Biochemist: A phenylalanine sits beside a tryptophan on a loop of this target, a bacterial DUF924 domain-containing protein, and a 65-residue minibinder lies against it.

Target: MTPSDIIDYWYSDRIKKTWFSSIPELDLEIKARYEKTWHLAKNDALDSWRESAEGCLALVIILDQFPLNMFRGDPRSFETESKAIEISKLAINKGFDKELTQEALPFLIMPLMHSENIQDQELSVRLFKQHNLADNLRFAEHHRDLIRKFGRFPHRNKTLGRESTEEEKQYLQSKNAFTG

Starting binder: MTLKEILEIAENLDDLEEVSREELKAMIRFLEAVAEGKIDKGLTPEEKKDVERLLQIVQYFFNYR

Structure prediction before any mutation:
């Protein structure tokens, strides 16, 4: 297993079309292919991958994206988010974001947009703006605004066993788009 | 809704927030059909890329990733 194996899979024409879809067959495919690799990344067995832009990108895809498919509806979907955030920040600090294409770069930054920490949210917005990633910037600003308002993502409350506040319940009822 | 109206809604995240989940599903199915060529809108390659981009935006919004 190499960084290129992850990247070639994730950016293949077939998989790219599904990045934002909810397809049970794909969830099972990713789990069958990469659950072992996810455990390796979670347990720091792939630390040499942190030494390159491609390696960091592959790690954040494994830690931030694959759990959303493999563990849909389960708290494990978010278990390795903090490690993905750490690696995203490491990559930015090393300048690896400047080595990636406009197509690849959003997934390196995306763990910051998934953080329930306002400082990470503000960094996400700055990075998407600096790199002229206009569509991602719109989503990053929306995520930041949710964290500004609620301090957390209300759409995760059910999965994480968190009781929603009355304001969060009202938001979830009116928007429903994020609980789907 | 026409293709033009759907694309204008998808360009504005605030407008997408006003669309019901059932309408979002319908938008996704329609945009998929256009992107696959099942509905012929006479798109240029550039316009087809735009449809594909906006389809992913609506999918992202609907499925939250």
């Amino acid at each position: 297993m190499t960084p290129s194996d992850i990247i070639d899979y994730w950016y293949s024409d077939r998989i790219k079309k599904t990045w934002f879809s909810s397809i049970p067959e794909l969830d099972l495919e990713i789990k069958a292919r990469y659950e072992k690799t996810w455990h390796l990344a979670k347990n720091d067995a792939l630390d040499s991958w942190r030494e390159s832009a491609e390696g960091c990108l592959a790690l954040v895809i494994i830690l931030d994206q694959f759990p959303l498919n493999m563990f849909r509806g389960d708290p494990r979907s978010f278990e390795t988010e903090s490690k993905a955030i750490e690696i995203s920040k490491l990559a930015i600090n090393k300048g690896f974001d400047k080595e990636l294409t406009q197509e690849a770069l959003p997934f390196l930054i995306m763990p910051l947009m998934h953080s329930e920490n306002i400082q990470d949210q503000e960094l996400s917005v700055r990075l998407f703006k600096q790199h002229n990633l206009a569509d991602n910037l719109r989503f990053a600003e929306h995520h930041r605004d949710l964290i500004r308002k609620f301090g957390r993502f209300p759409h995760r409350n059910k999965t994480l066993g968190r009781e929603s506040t009355e304001e969060e319940k009202q938001y979830l009822q009116s928007k429903n788009a994020f609980t789907g | 809704m026409t293709l033009k109206e759907i694309l204008e809604i998808a360009e504005n995240l605030d407008d997408l927030e006003e669309v019901s989940r059932e309408e979002l599903k319908a938008m996704i199915r329609f945009l998929e059909a256009v992107a696959e060529g099942k509905i012929d809108k006479g798109l240029t390659p550039e316009e087809k890329k735009d449809v594909e981009r906006l389809l992913q935006i609506v999918q992202y919004f609907f499925n939250y990733r």

Structural biologist: That is target F20, met by the binder's fourth helix and tail. All structures and binding changes here are computed, not measured in a lab.

Biochemist: What does the first round, E11V+L13Y+R21Q, do? Binder E11 lies near the like-charged target D135, L13 rests on target R138 and F139, and R21 touches target N176.

Structural biologist: Predicted affinity falls. No reliable pose emerges, so the contacts offer no explanation, and the start remains the running best.

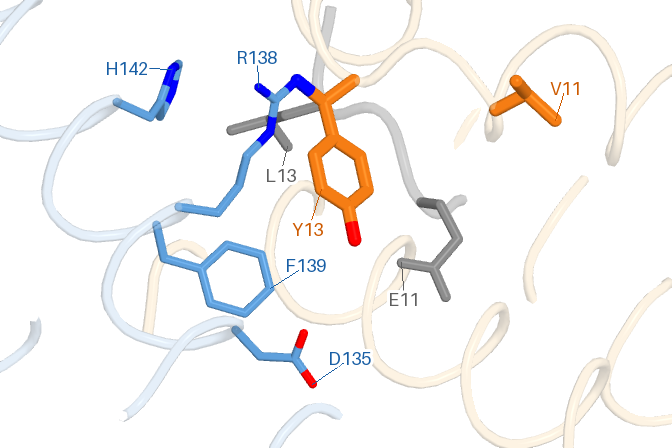
L13Y and E11V near target D135, R138, F139 and H142, with old side chains gray, new ones orange and target residues blue. Each close-up shows one of several predicted models, with close polar atoms joined by dashes; the text counts only contacts that most of the models share.

Biochemist: And Q56R+Y60W+Y64W+R65E? Binder Q56 and Y60 touch target F20, Y64 hydrogen-bonds to target H143 and H155, and R65 reaches target W19, F20 and L68.

Structural biologist: The calculation strongly disfavors it. The binder has no dependable placement; the larger rings or reversed charge could be responsible, but neither is tested alone.

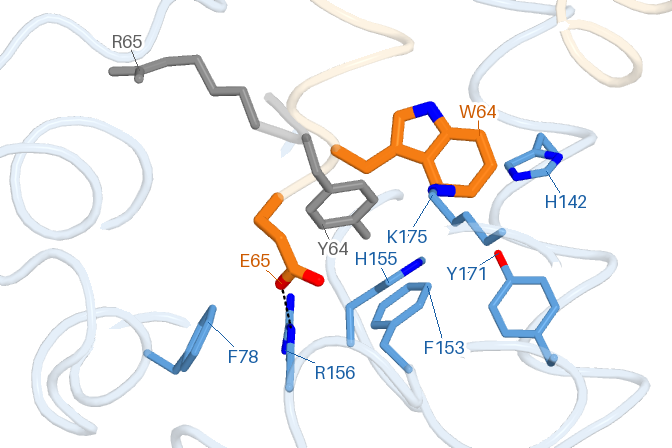
R65E and Y64W with target F78, H142, F153, H155 and R156.

Biochemist: Next is F30Y+K48Y+Y64G. Binder F30 and K48 have no consistent target contact, while Y64 has those histidine bonds and leans on target F178.

Structural biologist: This is computed to be favorable and becomes the running best. The new tyrosines stay off the target, and G64 only grazes it. Binder E17 trades its hydrogen bond to target H142 for packing. Glycine may let the tail settle more easily, though the credit belongs to the set.

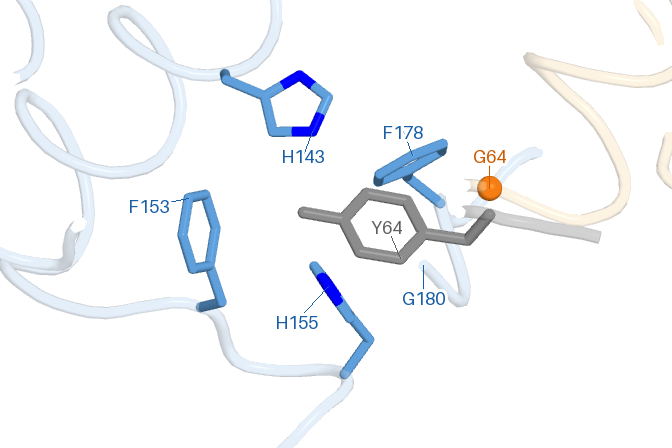
Y64G with target H143, F153, H155 and F178.

Biochemist: What about Y60Q alone? That fourth-helix tyrosine lies against target F20, M113 and F139.

Structural biologist: Predicted affinity rises, so it is kept. Glutamine still touches both phenylalanines, while binder L13 regains target F139 and E17 its bond to target H142. A smaller, polar side chain may seat the binder better here.

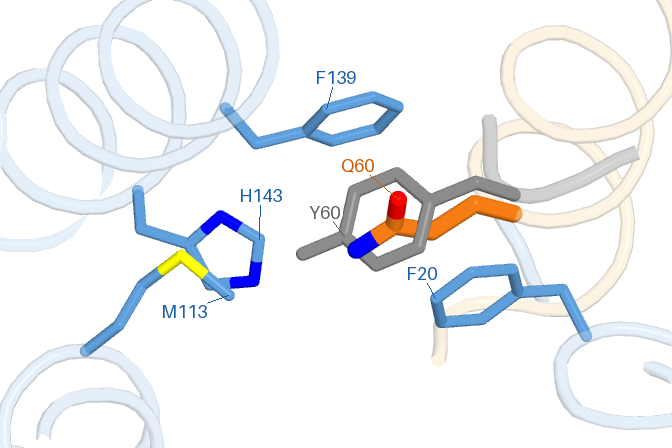
Y60Q among target F20, M113, F139 and H143.

Biochemist: Then D50E+L54K+Q56M+Q59R, all in that helix? Binder D50 and L54 make no lasting contact. Q56 and Q59 flank target F20, hydrogen-bonding to the target's K16 backbone and S21, respectively.

Structural biologist: The calculation favors the set, and it carries forward. E50 and K54 remain clear of the target. M56 covers target W19 and F20, while R59 touches F20 and bonds to the target's K17 backbone. Flexible, nonpolar methionine plausibly suits those rings, although its share is not isolated.

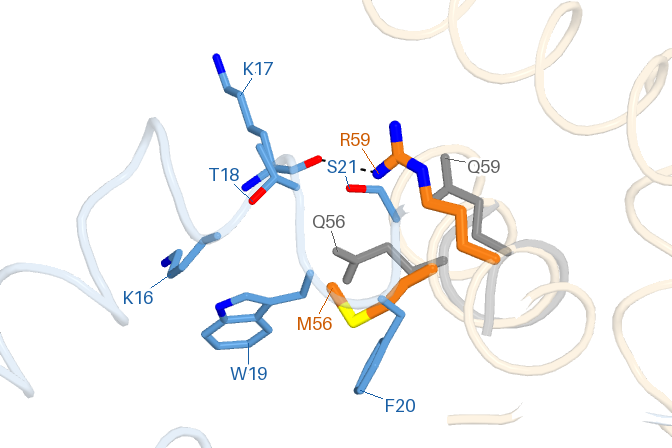
Q59R and Q56M beside target K16, K17, W19, F20 and S21.

Biochemist: How does L13W+I57N+R59I+R65I fare? Binder L13 and I57 share target F139, R59 has that backbone bond, and R65 touches target F20 and L68.

Structural biologist: Predicted affinity falls sharply, with no trustworthy pose to inspect. Extra bulk at 13, polarity at 57 and the loss of the arginines are all possible causes.

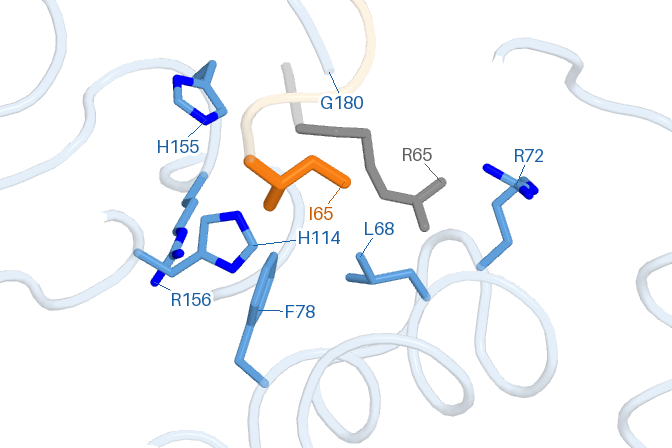
R65I with target L68, R72, H114 and H155.

Biochemist: And L13Y by itself? This second-helix leucine nestles against target R138, F139 and H142.

Structural biologist: It is computed to be highly unfavorable. Tyrosine keeps R138 and F139 but loses H142, and binder I57 and F61 both leave target F139. The ring probably disturbs the packing nearby, which fits the earlier sets with an aromatic at 13.

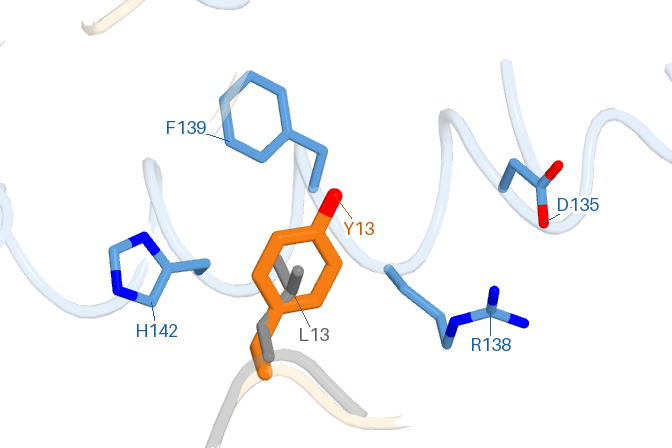
L13Y against target D135, R138, F139 and H142.

Biochemist: What happens with K41A, at a binder loop position with no regular target contact?

Structural biologist: Predicted affinity is essentially unchanged, and the running best stands. Alanine also stays off the target, presumably leaving little to gain or lose.

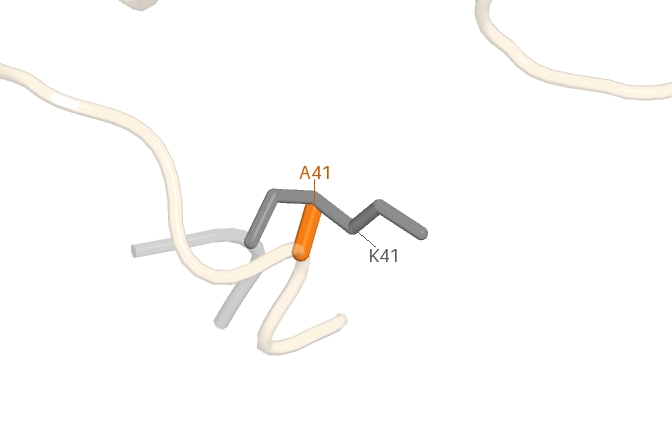
K41A, with no target residue close enough to draw.

Biochemist: And I9K, in the binder's first helix, likewise off the interface?

Structural biologist: The calculation is indifferent, so it is not adopted in this round. Lysine finds no partner, and a new backbone bond from binder G64 to target H155 brings no evident benefit.

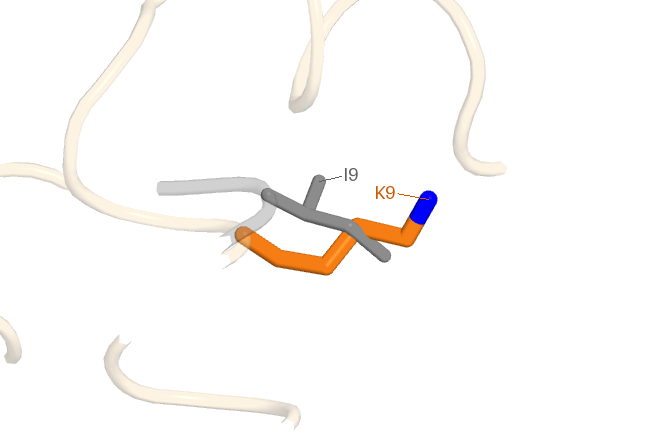
I9K, with no target residue within drawing distance.

Biochemist: What of R21E? This third-helix arginine now touches and hydrogen-bonds to target T179.

Structural biologist: It is computed to be about neutral, and arginine stays. Glutamate touches target N176 instead. Tolerating a charge reversal suggests that neither the positive charge nor the T179 bond matters much.

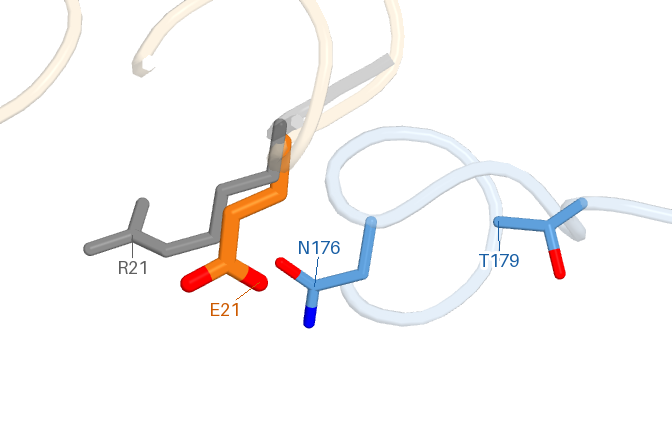
R21E near target N176 and T179.

Biochemist: Now M56V, where the binder's methionine spans target W19 and F20?

Structural biologist: Predicted affinity falls. Valine keeps F20 but loses W19, and binder N63 loses a hydrogen bond to target S22. Valine is probably too short, and its branching is also less suited to a helix.

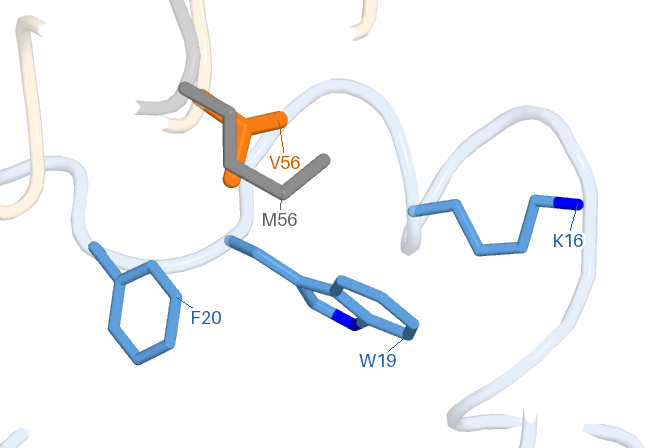
M56V beside target K16, W19 and F20.

Biochemist: What about R21N+Q60N+N63L? Binder R21 bonds to target T179, Q60 touches target F20 and F139, and N63 bonds to the target's F20 backbone and S22.

Structural biologist: The calculation disfavors this heavily and gives no credible pose. Leucine cannot make asparagine's side-chain hydrogen bonds, and N60 has less reach, but the effects cannot be separated.

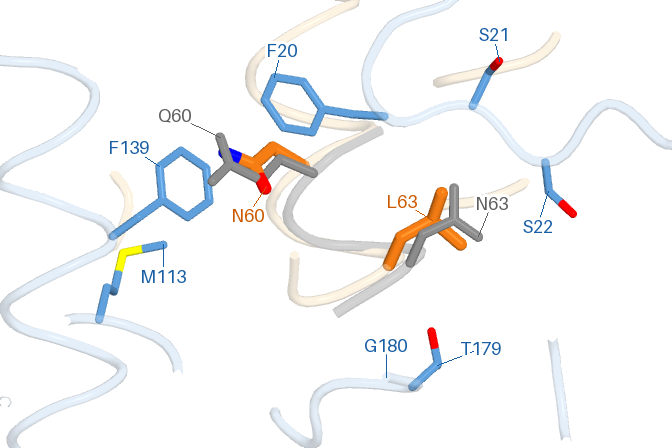
N63L and Q60N with target F20, S21, S22 and F139.

Biochemist: And I9K+K25Q+A35L+R65V? Binder I9, K25 and A35 lack steady target contacts. R65 touches target F20 and L68 and bonds to target Q65 and H114, close to the positive target R72.

Structural biologist: Predicted affinity rises, giving a new running best. K9, Q25 and L35 stay off the target. V65 keeps F20 and L68, and its backbone bonds to target H114 and H143. Relieving repulsion with R72 while preserving packing may help. Still, R65V is never tested alone, and the similarly uncharged isoleucine appeared in a disfavored set.

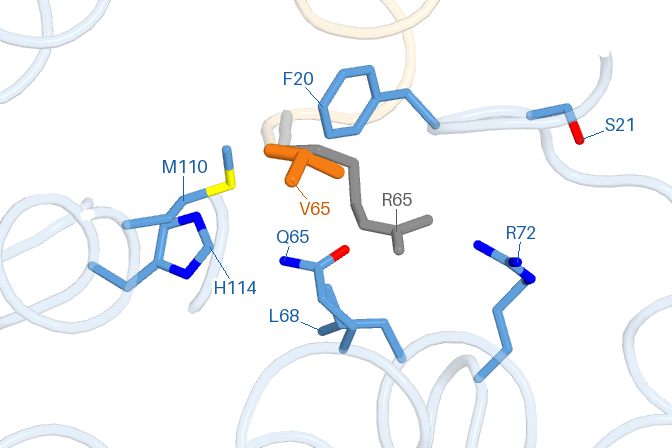
R65V with target F20, Q65, L68, R72 and H114.

Biochemist: How about Q60M, where the binder's glutamine meets target F20 and F139?

Structural biologist: That is computed to be unfavorable. Methionine touches the same rings, but binder V65 loses target L68 and its bond to H114. With tyrosine also behind glutamine, a more hydrophobic residue seems no advantage here, perhaps because it unsettles neighboring contacts.

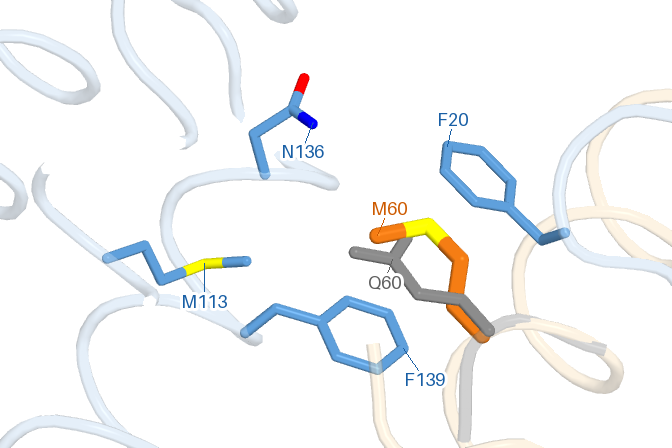
Q60M with target F20, M113, N136 and F139.

Biochemist: And M56F, again replacing the methionine on target W19 and F20?

Structural biologist: It is disfavored by the calculation. Phenylalanine reaches both rings, yet binder N63 loses target S22, as it does with valine. The position seems to need flexibility as well as reach.

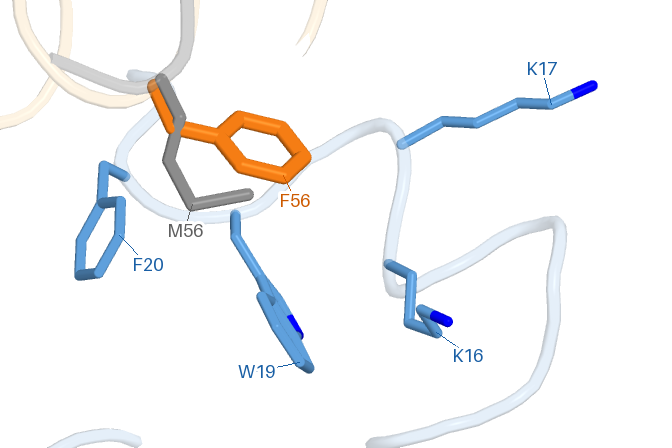
M56F beside target K16, K17, W19 and F20.

Biochemist: What does E17I do? This glutamate in the binder's second helix hydrogen-bonds to target H142.

Structural biologist: Predicted affinity falls steeply. Isoleucine touches target N176 instead and the pose shifts, with binder R53 losing its packing on target D135 and M56 leaving target F20. The glutamate probably helps hold the binder's orientation.

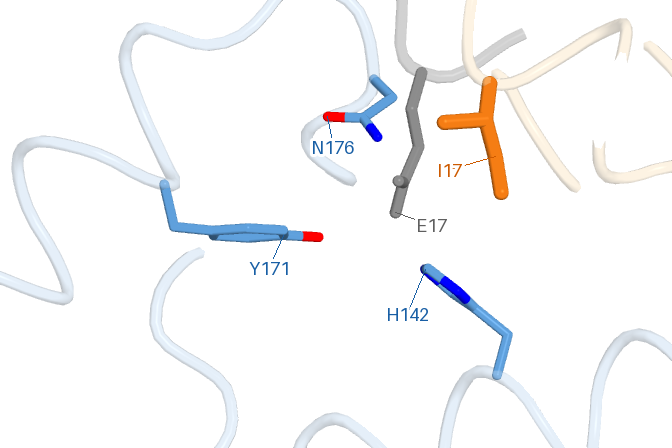
E17I near target H142, Y171 and N176.

Biochemist: Which design comes out best overall?

Structural biologist: The one from round thirteen, which also carries the mutations of rounds three, four and five. Its predicted affinity is far above the start's, and its interface is modelled with confidence.

Final binder: MTLKEILEKAENLDDLEEVSREELQAMIRYLEAVLEGKIDKGLTPEEYKEVERKLMIVRQFFNGV

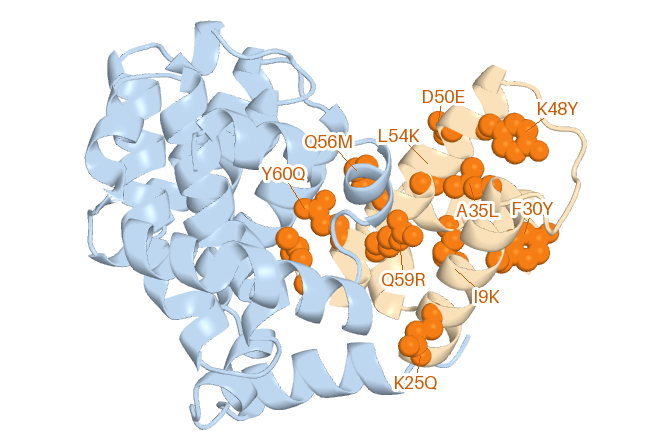
The final complex, with the target pale blue, the binder pale orange and side chains that differ from the start as orange spheres.

Biochemist: So what does this target want from a binder?

Structural biologist: The predictions favor close packing around target F20 and F139, framed by polar contacts. Single mutations give the firmest evidence: leucine at binder 13 against target F139, glutamate at 17 for target H142, flexible methionine at 56 across target W19 and F20, and glutamine at 60 touching both phenylalanines.

Less directly supported are the binder's I57 and F61 on target F139, R53 forming a salt bridge with target D135, R59 and N63 bonding to the loop around target F20, and a compact G64–V65 tail. The predictions argue against aromatics at binder 13, valine or phenylalanine at 56, tyrosine or methionine at 60, and isoleucine in place of the glutamate at 17.